Engineer: The target is the damage-inducible protein DinB from Flavobacteriaceae, or possibly one domain of it: MVEYRRATVELKNITSNLNEDEFSKIRDLKTIDPDCKSILTVVNHCIQCGYTYANYIDALTKDSTWLEYDKTNTNPLLAIEELDKMLDYTESILEKISHFTDKELQQFQIKVRWQVTYDVEQLLEHAIVHVLRHRLQIENFLKD

The starting binder is an antibody Fv: VH: QITLKESGPTLVKPTQTLTLTCTFSGFSLGTSYVRLSWIRQPPGKALEWLASIYSEDEKYYNPSLKSRLTVTKDTSKNQVVLTMTNMDPVDTATYYCARVQMGAFLYWGQGTLVTVSS VL: DIQMTQSPSSLSTSVGDRVTITCRASQDIYDRLAWYQQKPGKAPKLLIYDASNLESGVASRFSGSGSGTDFTFTISSLQPEDVATYFCQQQIPYTYTFGQGTKLEIK

Predicted starting complex, target first:
């Protein structure tokens, strides 16, 4: 969680410096991916994916519920708060599984909808890299 | 069970510096980063947010009090420390620490009354 | 700072009555409003967040509504244990502000 929060702080800092017009501005008219058209869509995609990764980990527990995230944040300050909420959710799930040994955690197999199988550590590493990749994407948008 | 407990002096003289400590149990600051805030309530009056600490690199202060406030986090002790300088009788209040979750304050300490008088 | 104006400042009603408390923000806060209950000598208790989401373990007679600048908190049928001060909090980061509170009493 330390590295996940650190990566997210950098994303929050870039986002907090934007007004609503810059946040929502369409910057890539050539992409067919609706999540890659603007800084707004990239940041909301990061939030949605973060909940998805946490939900896959939560599915390892008996009392798991799938939290479907469907909000779209049009204001940069709202998006920042929603990033923090997503990290809080992820942390609460990691606390639920904190009683497992490293050996037990390595035995869990998480098959995600894009046909990859992760253990818990690999899925968290994927989540961190996902934030860093999208931060770079946003930085490239701001150069244009 | 998640618990928060404020500790520190209950009586301070005007101009002195107040140091309050919030101690946590039921979760670990060393492996988990939780968003924490200090909030005060003067007797019979509204709550006032003072400061938040999400990490050592993410601290936020009430603009009207910013010059008087410092918040730090000690993950090895599961503690957050608030320092407030130049205390005045108007700063007499119950001081709470609280965990931010869902954009609101879900878990609260019991609070500690700090009286500022000569 | 986003200022929160709450009304009424106090309210006295009968058990079983519907209670309505309002909160107004000085600017658009979308749905980012929380409601708390505070009994004397106790820390506040979160009842509602994001205007209408009931916190886990909170009785279903409590509800919230609104968006933008105008928000309403409702107790559908007042119970004796609901005697407390109720207040709102805007949830826009990072400068949190609170309403001054509504004291609720039973006649």
């Amino acid at each position: 969680m330390v590295e996940y929060r650190r990566a997210t702080v950098e994303l929050k800092n870039i986002t907090s410096n934007l007004n609503e017009d810059e946040f929502s501005k369409i910057r890539d008219l050539k992409t067919i991916d609706p999540d890659c058209k603007s800084i707004l869509t990239v940041v909301n995609h990061c939030i949605q994916c973060g909940y998805t990764y946490a939900n896959y980990i939560d599915a390892l527990t008996k009392d798991s519920t799938w939290l479907e995230y469907d909000k779209t944040n049009t204001n940069p300050l709202l998006a920042i708060e929603e990033l923090d909420k997503m990290l809080d959710y992820t942390e609460s799930i990691l606390e639920k599984i904190s009683h497992f040994t490293d050996k037990e955690l390595q035995q869990f197999q998480i098959k995600v909808r894009w046909q990859v199988t992760y253990d818990v550590e690999q899925l968290l590493e994927h989540a961190i890299v996902h934030v860093l990749r999208h931060r770079l994407q946003i930085e490239n948008f701001l150069k244009d | 069970q998640i618990t928060l407990k404020e500790s520190g002096p209950t009586l301070v003289k005007p101009t002195q510096t107040l140091t309050l400590t919030c101690t946590f149990s039921g979760f670990s600051l060393g492996t988990s980063y939780v968003r924490l805030s200090w909030i005060r309530q003067p007797p019979g009056k509204a709550l006032e947010w003072l400061a938040s600490i999400y990490s050592e690199d993410e601290k936020y202060y009430n603009p009207s009090l910013k010059s008087r406030l410092t918040v730090t986090k000690d993950t090895s002790k599961n503690q957050v420390v608030l320092t407030m300088t130049n205390m005045d009788p108007v700063d007499t209040a119950t001081y709470y620490c609280a965990r931010v979750q869902m954009g609101a304050f879900l878990y609260w300490g019991q609070g500690t009354l700090v009286t500022v008088s000569s | 700072d986003i200022q929160m104006t709450q009304s009424p400042s106090s309210l006295s009603t009968s058990v079983g009555d519907r209670v309505t408390i309002t909160c107004r923000a000085s600017q658009d806060i979308y749905d980012r409003l929380a409601w708390y209950q505070q009994k004397p000598g106790k820390a506040p208790k979160l009842l509602i967040y994001d205007a209408s989401n009931l916190e886990s373990g909170v009785a279903s007679r409590f509800s919230g509504s609104g968006s933008g600048t105008d928000f309403t908190f409702t107790i559908s049928s007042l119970q004796p244990e609901d005697v407390a001060t109720y207040f709102c909090q805007q949830q826009i980061p990072y400068t949190y502000t609170f309403g001054q509170g509504t004291k609720l009493e039973i006649k």

What does the site look like?

Analyst: It is mostly helical, with an acidic stretch of Glu81, Glu82, Asp84, Asp88, Glu91 and Glu95. The target also offers basic Arg5, Lys12, Lys71 and Lys85, and nonpolar Val2, Val9, Leu77 and Leu78. All structures here are predictions, and the binding outcomes are computed from them, not measured. Numbering runs sequentially along each chain and follows no antibody scheme.

Engineer: Is binding lower or higher with histidine in place of heavy-chain Arg35?

Analyst: Much lower, by prediction, so the start remains the baseline. This CDR-H1 arginine lies against target Asp84 and forms a salt bridge with Asp88. The histidine candidate cannot be placed reliably, so its contacts are unknown. A shorter, mostly neutral side chain presumably serves these carboxylates poorly.

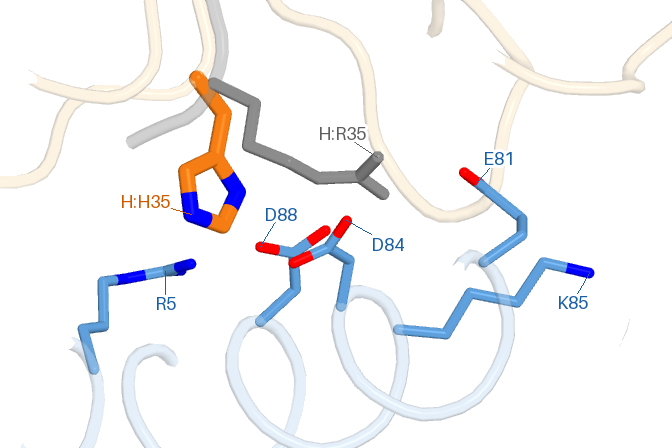
Histidine (orange) in place of heavy-chain Arg35 (gray), overlaid on the earlier pose, with target Arg5, Glu81, Asp84, Lys85 and Asp88 in blue. In every panel, a dashed line is a polar contact in that particular model; the text goes by what most predictions agree on, which may be fewer bonds.

Engineer: Compare leucine in place of heavy-chain Met102 with the baseline. Which binds more tightly?

Analyst: The baseline, by a wide predicted margin. The methionine, in CDR-H3, only grazes target Lys85 and Asp88, yet the leucine candidate has no dependable pose. Such light contacts do not explain so large a loss.

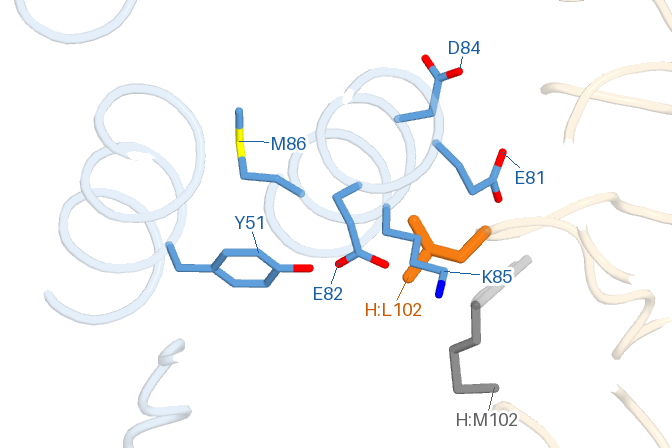
Leucine in place of heavy-chain Met102, overlaid on the earlier pose near target Tyr51, Glu81, Asp84 and Lys85.

Engineer: Is it worth putting serine in place of heavy-chain Gly30 and histidine in place of light-chain Gln91?

Analyst: Probably, yes. A gain is predicted, and both enter the baseline. In CDR-H1, the glycine has no consistent partner, while the serine brushes target Val2. In CDR-L3, the glutamine's faint contact with target Glu81 becomes a hydrogen bond from histidine. Elsewhere, heavy-chain Tyr33 and Met102 settle against target Met1 and Lys85 respectively, and heavy-chain Gln101 bonds to the backbone of target Asp88. Light-chain Tyr30 loses its bond to target Glu20 and its packing against Asn75. Engaging Glu81 may help, but neither replacement can be credited alone.

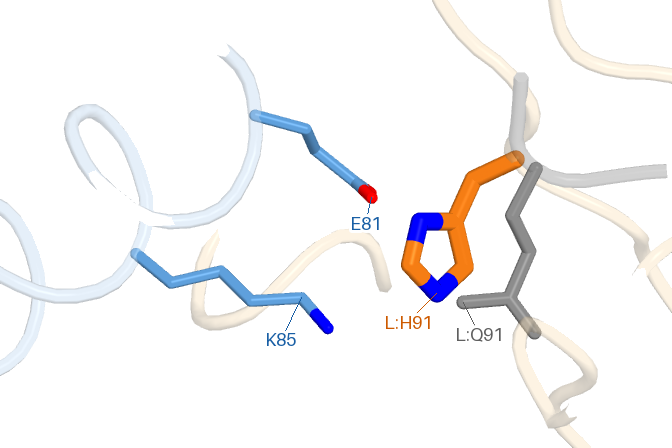
Histidine in place of light-chain Gln91, with target Glu81 and Lys85.

Engineer: With histidine in place of heavy-chain Tyr33 and glutamate in place of light-chain Asp50, is the candidate worse than the baseline, or better?

Analyst: Far worse, as modelled. The CDR-H1 tyrosine rests against target Met1, Arg5 and Leu87, hydrogen-bonds to Asp84, and reaches Glu91 through a backbone hydrogen bond. The CDR-L2 aspartate pairs with target Lys85. No trustworthy pose emerges afterward. The smaller ring may cover too little surface, or the longer acid may misplace its charge.

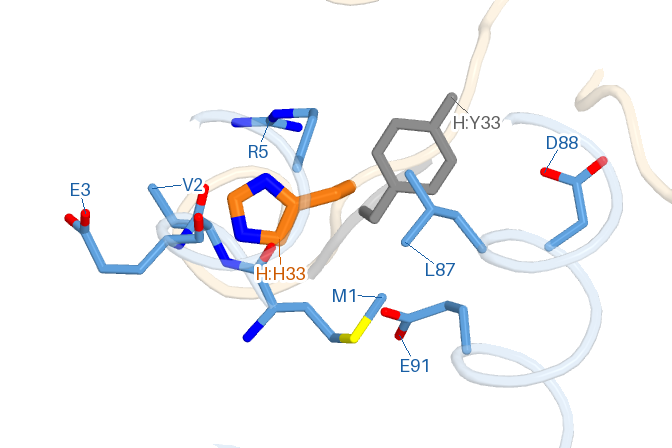
Histidine in place of heavy-chain Tyr33, overlaid on the earlier pose near target Met1, Arg5, Leu87 and Glu91.

Engineer: Does binding go down or up with tyrosine in place of light-chain Asp31?

Analyst: Sharply down, in the prediction. This CDR-L1 aspartate forms a salt bridge with target Lys71. Tyrosine instead leans on that lysine and hydrogen-bonds to target Glu82, while backbone hydrogen bonds appear elsewhere with target Arg5 and Leu78. The charge pair seems to be worth more than these additions.

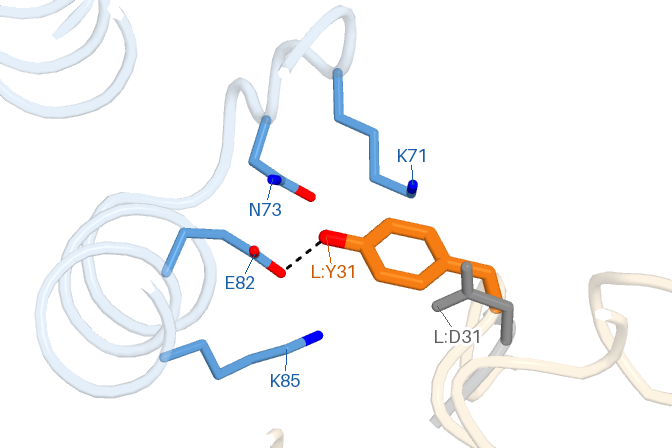
Tyrosine in place of light-chain Asp31, with target Lys71, Asn73, Glu82 and Lys85.

Engineer: Which binds more tightly, the baseline or a candidate with serine in place of light-chain Arg32?

Analyst: The baseline is expected to, by far. This CDR-L1 arginine covers target Leu78 and Glu81 and forms salt bridges with Glu81 and Glu82, although it sits near the like charges of Lys71 and Lys85. With serine, the binder's position is uncertain. Losing reach and acid pairing probably outweighs any relief from repulsion.

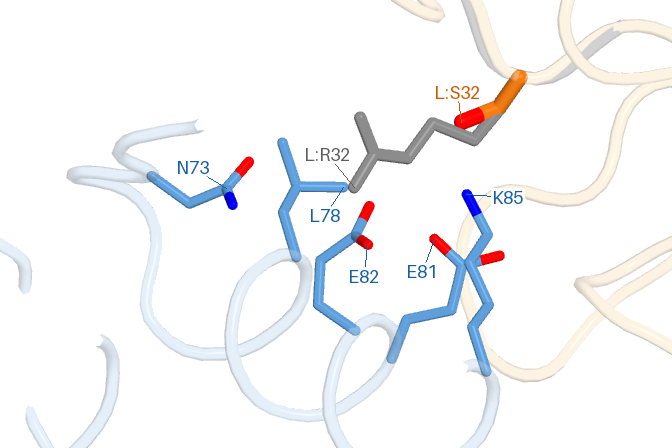
Serine in place of light-chain Arg32, overlaid on the earlier pose near target Leu78, Glu81, Glu82 and Lys85.

Engineer: What about arginine in place of heavy-chain Met102? Worth it?

Analyst: Probably not; binding is predicted to fall. In the current baseline, methionine lies against target Lys85 and has a backbone hydrogen bond with Asp88. Arginine pairs with target Glu81 instead, and the pose shifts. Heavy-chain Glu58 leaves target Val9, and heavy-chain Gln101 loses its bond to Asp88. Since leucine also loses here, the position may favor methionine's combination of flexibility, slim shape and no charge.

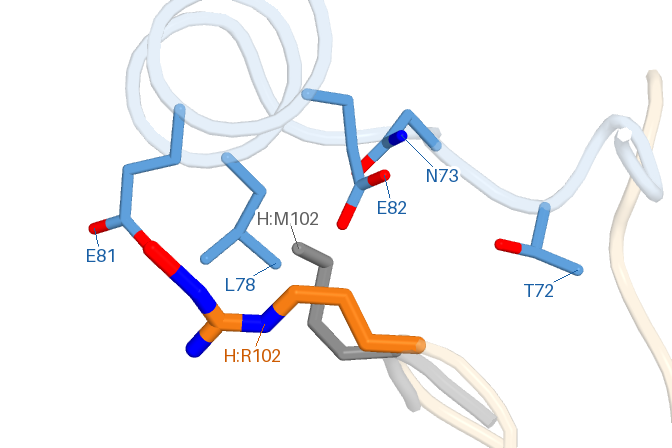
Arginine in place of heavy-chain Met102, with the old binder overlaid on the new pose near target Asn73, Leu78, Glu81 and Glu82.

Engineer: Take arginine in place of light-chain Tyr30 and methionine in place of light-chain Tyr94. Worse than the baseline, or better?

Analyst: Much worse, according to the prediction. The first tyrosine, in CDR-L1, rests on target Leu78, and the second, in CDR-L3, on target Ile80. The candidate has no reliable placement. Aromatic rings plausibly suit these nonpolar partners, though either replacement could be responsible.

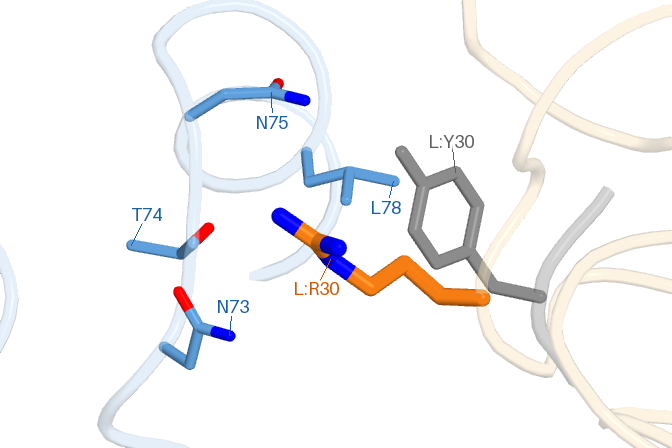
Arginine in place of light-chain Tyr30, with target Asn73, Thr74, Asn75 and Leu78.

Engineer: Is binding lower or higher with glutamate in place of heavy-chain Tyr33 and glycine in place of heavy-chain Arg35?

Analyst: Computed binding is far lower. No convincing pose remains to compare. The pair removes both the ring lying against target Met1, Arg5 and Leu87 and the salt bridge to target Asp88, and it adds negative charge near an acidic surface. Any of these could contribute.

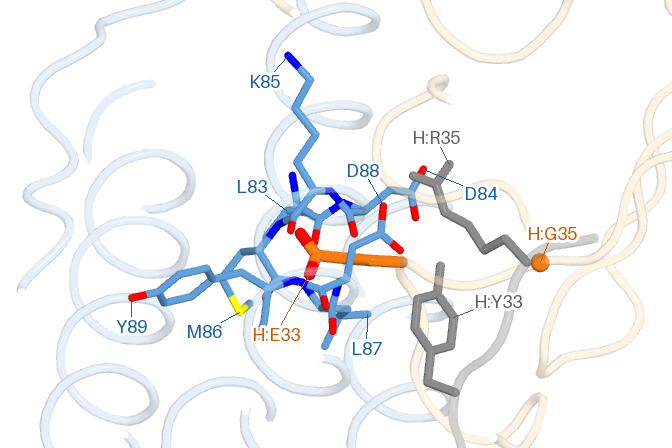
Glutamate and glycine in place of heavy-chain Tyr33 and Arg35, overlaid on the earlier pose near target Asp84, Lys85, Leu87 and Asp88.

Engineer: Compare the baseline with a candidate carrying lysine in place of heavy-chain Thr31 and glutamine in place of heavy-chain Arg35. Which is tighter?

Analyst: The baseline, with a large predicted lead. The CDR-H1 threonine only skims target Met1 and Val2, and the new contacts cannot be assigned with confidence. Glutamine can hydrogen-bond but lacks the charge to pair with target Asp88. That fits the histidine result at this position, although the lysine may also hurt.

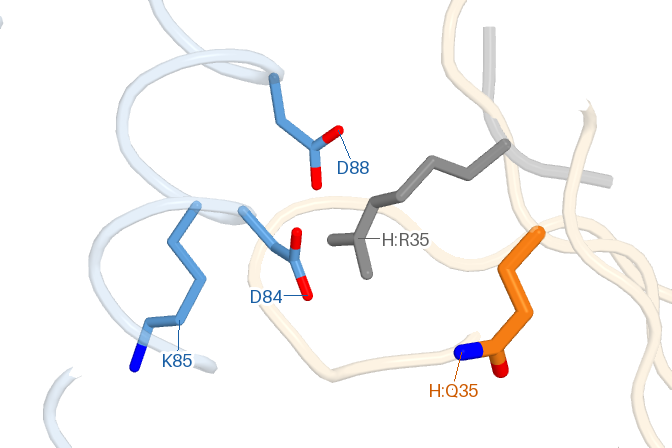
Glutamine in place of heavy-chain Arg35, with target Asp84, Lys85 and Asp88.

Engineer: Is valine in place of heavy-chain Ser55 worthwhile?

Analyst: Probably, yes. Binding is predicted to improve, and valine joins the baseline. Both side chains at this CDR-H2 position touch target Arg5, but valine offers more nonpolar surface, which may suit the arginine's hydrocarbon stem. Nearby, heavy-chain Ser30 gains a backbone hydrogen bond with Arg5, and heavy-chain Thr31 and Tyr33 close against target Val2 and Asp84 respectively. Heavy-chain Glu58 also no longer crowds the like charge of Asp84.

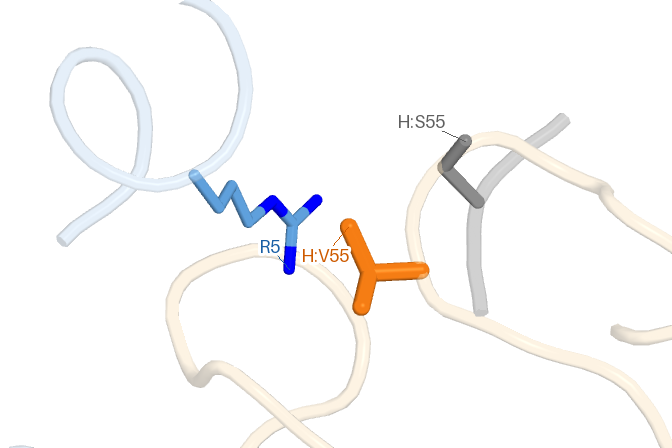
Valine in place of heavy-chain Ser55, with target Arg5.

Engineer: With asparagine in place of heavy-chain Arg35 and methionine in place of light-chain Tyr30, does the candidate bind worse than the baseline, or better?

Analyst: Far worse is the prediction. The arginine's hold on target Asp84 and Asp88 and the tyrosine's contact with target Leu78 give way to an unresolved pose. Short, neutral asparagine is a likely culprit, but methionine's share cannot be separated.

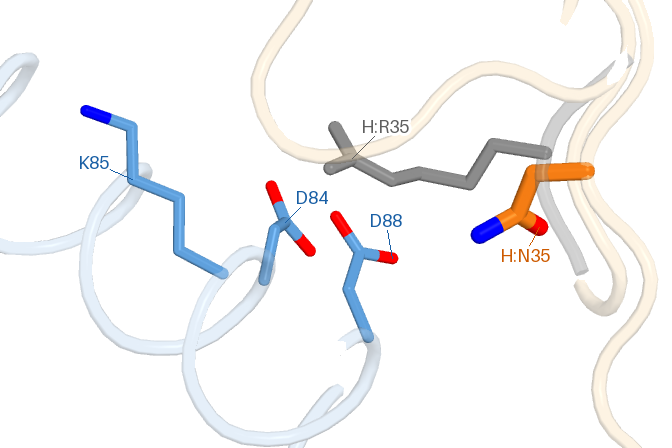
Asparagine in place of heavy-chain Arg35, overlaid on the earlier pose near target Asp84, Lys85 and Asp88.

Engineer: Is binding lower or higher with tryptophan in place of heavy-chain Gln101 and arginine in place of light-chain His91?

Analyst: Higher, as computed, and both are carried forward. In CDR-H3, tryptophan keeps glutamine's packing and hydrogen bond at target Asp88, and also lies against and hydrogen-bonds to target Ser92. The histidine by now only brushes target Glu81 and Lys85, whereas arginine forms a salt bridge with Glu81. Heavy-chain Arg35 reaches that acid too. Light-chain Arg32 gives up its Glu81 bridge and its bond to the backbone of target Leu78, and bonds to target Asn73. Broader packing, better charge pairing or both may explain the gain.

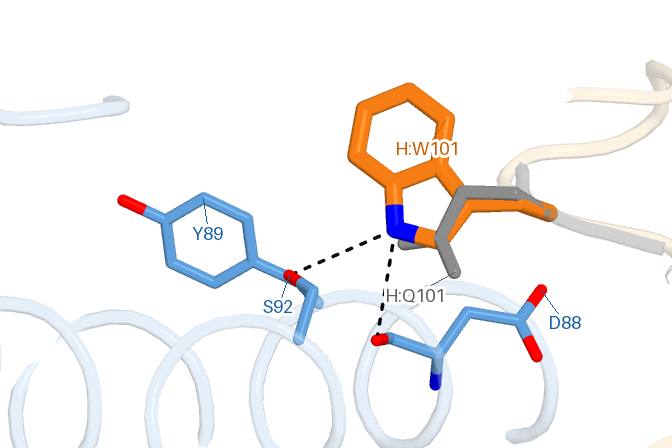
Tryptophan in place of heavy-chain Gln101, with target Asp88, Tyr89 and Ser92.

Engineer: Compare serine in place of heavy-chain Val55 with this baseline. Which binds more tightly?

Analyst: The baseline does, in the model. Valine rests on target Arg5, while serine finds no lasting contact. Heavy-chain Ser30 and Ser32 lose their backbone hydrogen bonds with Arg5, heavy-chain Thr31 leaves target Val2, and heavy-chain Glu58 again approaches target Asp84. Light-chain Arg32 regains its bridge to target Glu81 and light-chain Tyr94 bonds to Asp84, apparently without making up the difference. Valine's advantage in both backgrounds suggests that it helps seat the neighboring loop.

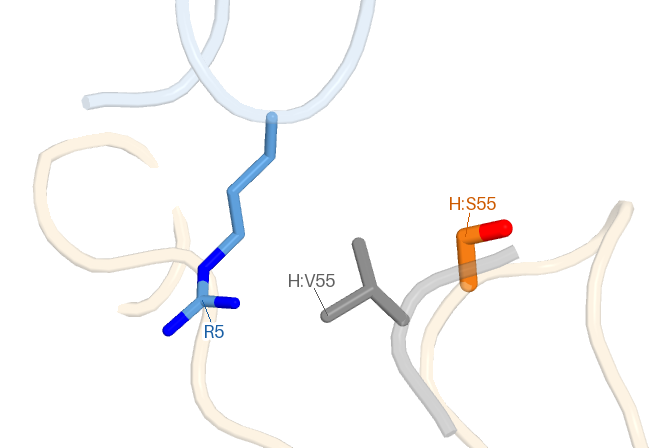
Serine in place of heavy-chain Val55, with target Arg5.

Engineer: On this baseline, is histidine in place of heavy-chain Arg35 worth it?

Analyst: Probably not; a steep fall in binding is predicted. The arginine now bridges target Glu81, Asp84 and Asp88, and histidine again leaves the pose uncertain. The gains elsewhere do not appear to make a long, positive side chain dispensable here.

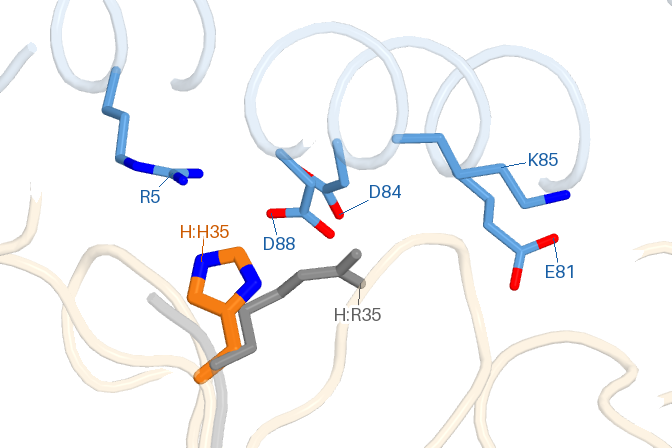
Histidine in place of heavy-chain Arg35, with target Arg5, Glu81, Asp84, Lys85 and Asp88.

Engineer: Which design ranks best overall?

Analyst: The one carrying heavy-chain Ser30, Val55 and Trp101 with light-chain Arg91: VH: QITLKESGPTLVKPTQTLTLTCTFSGFSLSTSYVRLSWIRQPPGKALEWLASIYVEDEKYYNPSLKSRLTVTKDTSKNQVVLTMTNMDPVDTATYYCARVWMGAFLYWGQGTLVTVSS VL: DIQMTQSPSSLSTSVGDRVTITCRASQDIYDRLAWYQQKPGKAPKLLIYDASNLESGVASRFSGSGSGTDFTFTISSLQPEDVATYFCQQRIPYTYTFGQGTKLEIK

It is predicted to bind far better than the start, with moderate confidence in the modelled interface.

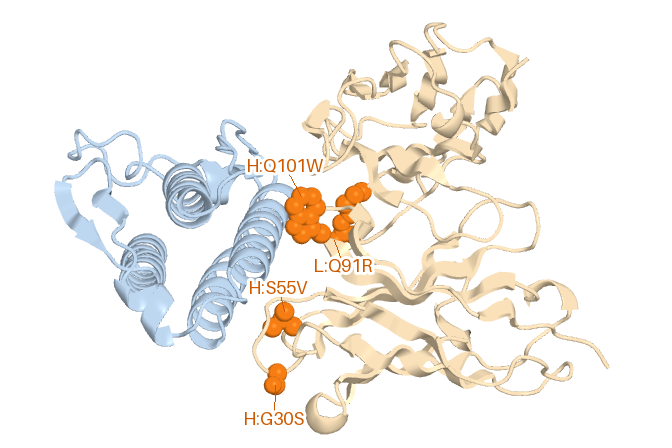
The whole final complex, with the target pale blue, the binder pale orange and side chains that differ from the start as orange spheres.

Engineer: What does this target want from a binder?

Analyst: The predictions favor long, positive side chains facing its acidic stretch, most clearly heavy-chain Arg35 and light-chain Arg32, and an acid at light-chain position 31 facing target Lys71. They also favor nonpolar heavy-chain Val55 against target Arg5 and flexible heavy-chain Met102 against target Tyr51 and Lys85.

Other preferences rest on paired replacements and are less certain. These include the charges of light-chain Arg91 and Asp50, and the aromatic rings of heavy-chain Tyr33 and Trp101 and light-chain Tyr30 and Tyr94.

The predictions argue against shortening or neutralizing the key arginines, trading the Lys71 salt bridge for a ring, or putting leucine or arginine at heavy-chain position 102. They favor adding contacts while preserving the pose that supports the rest.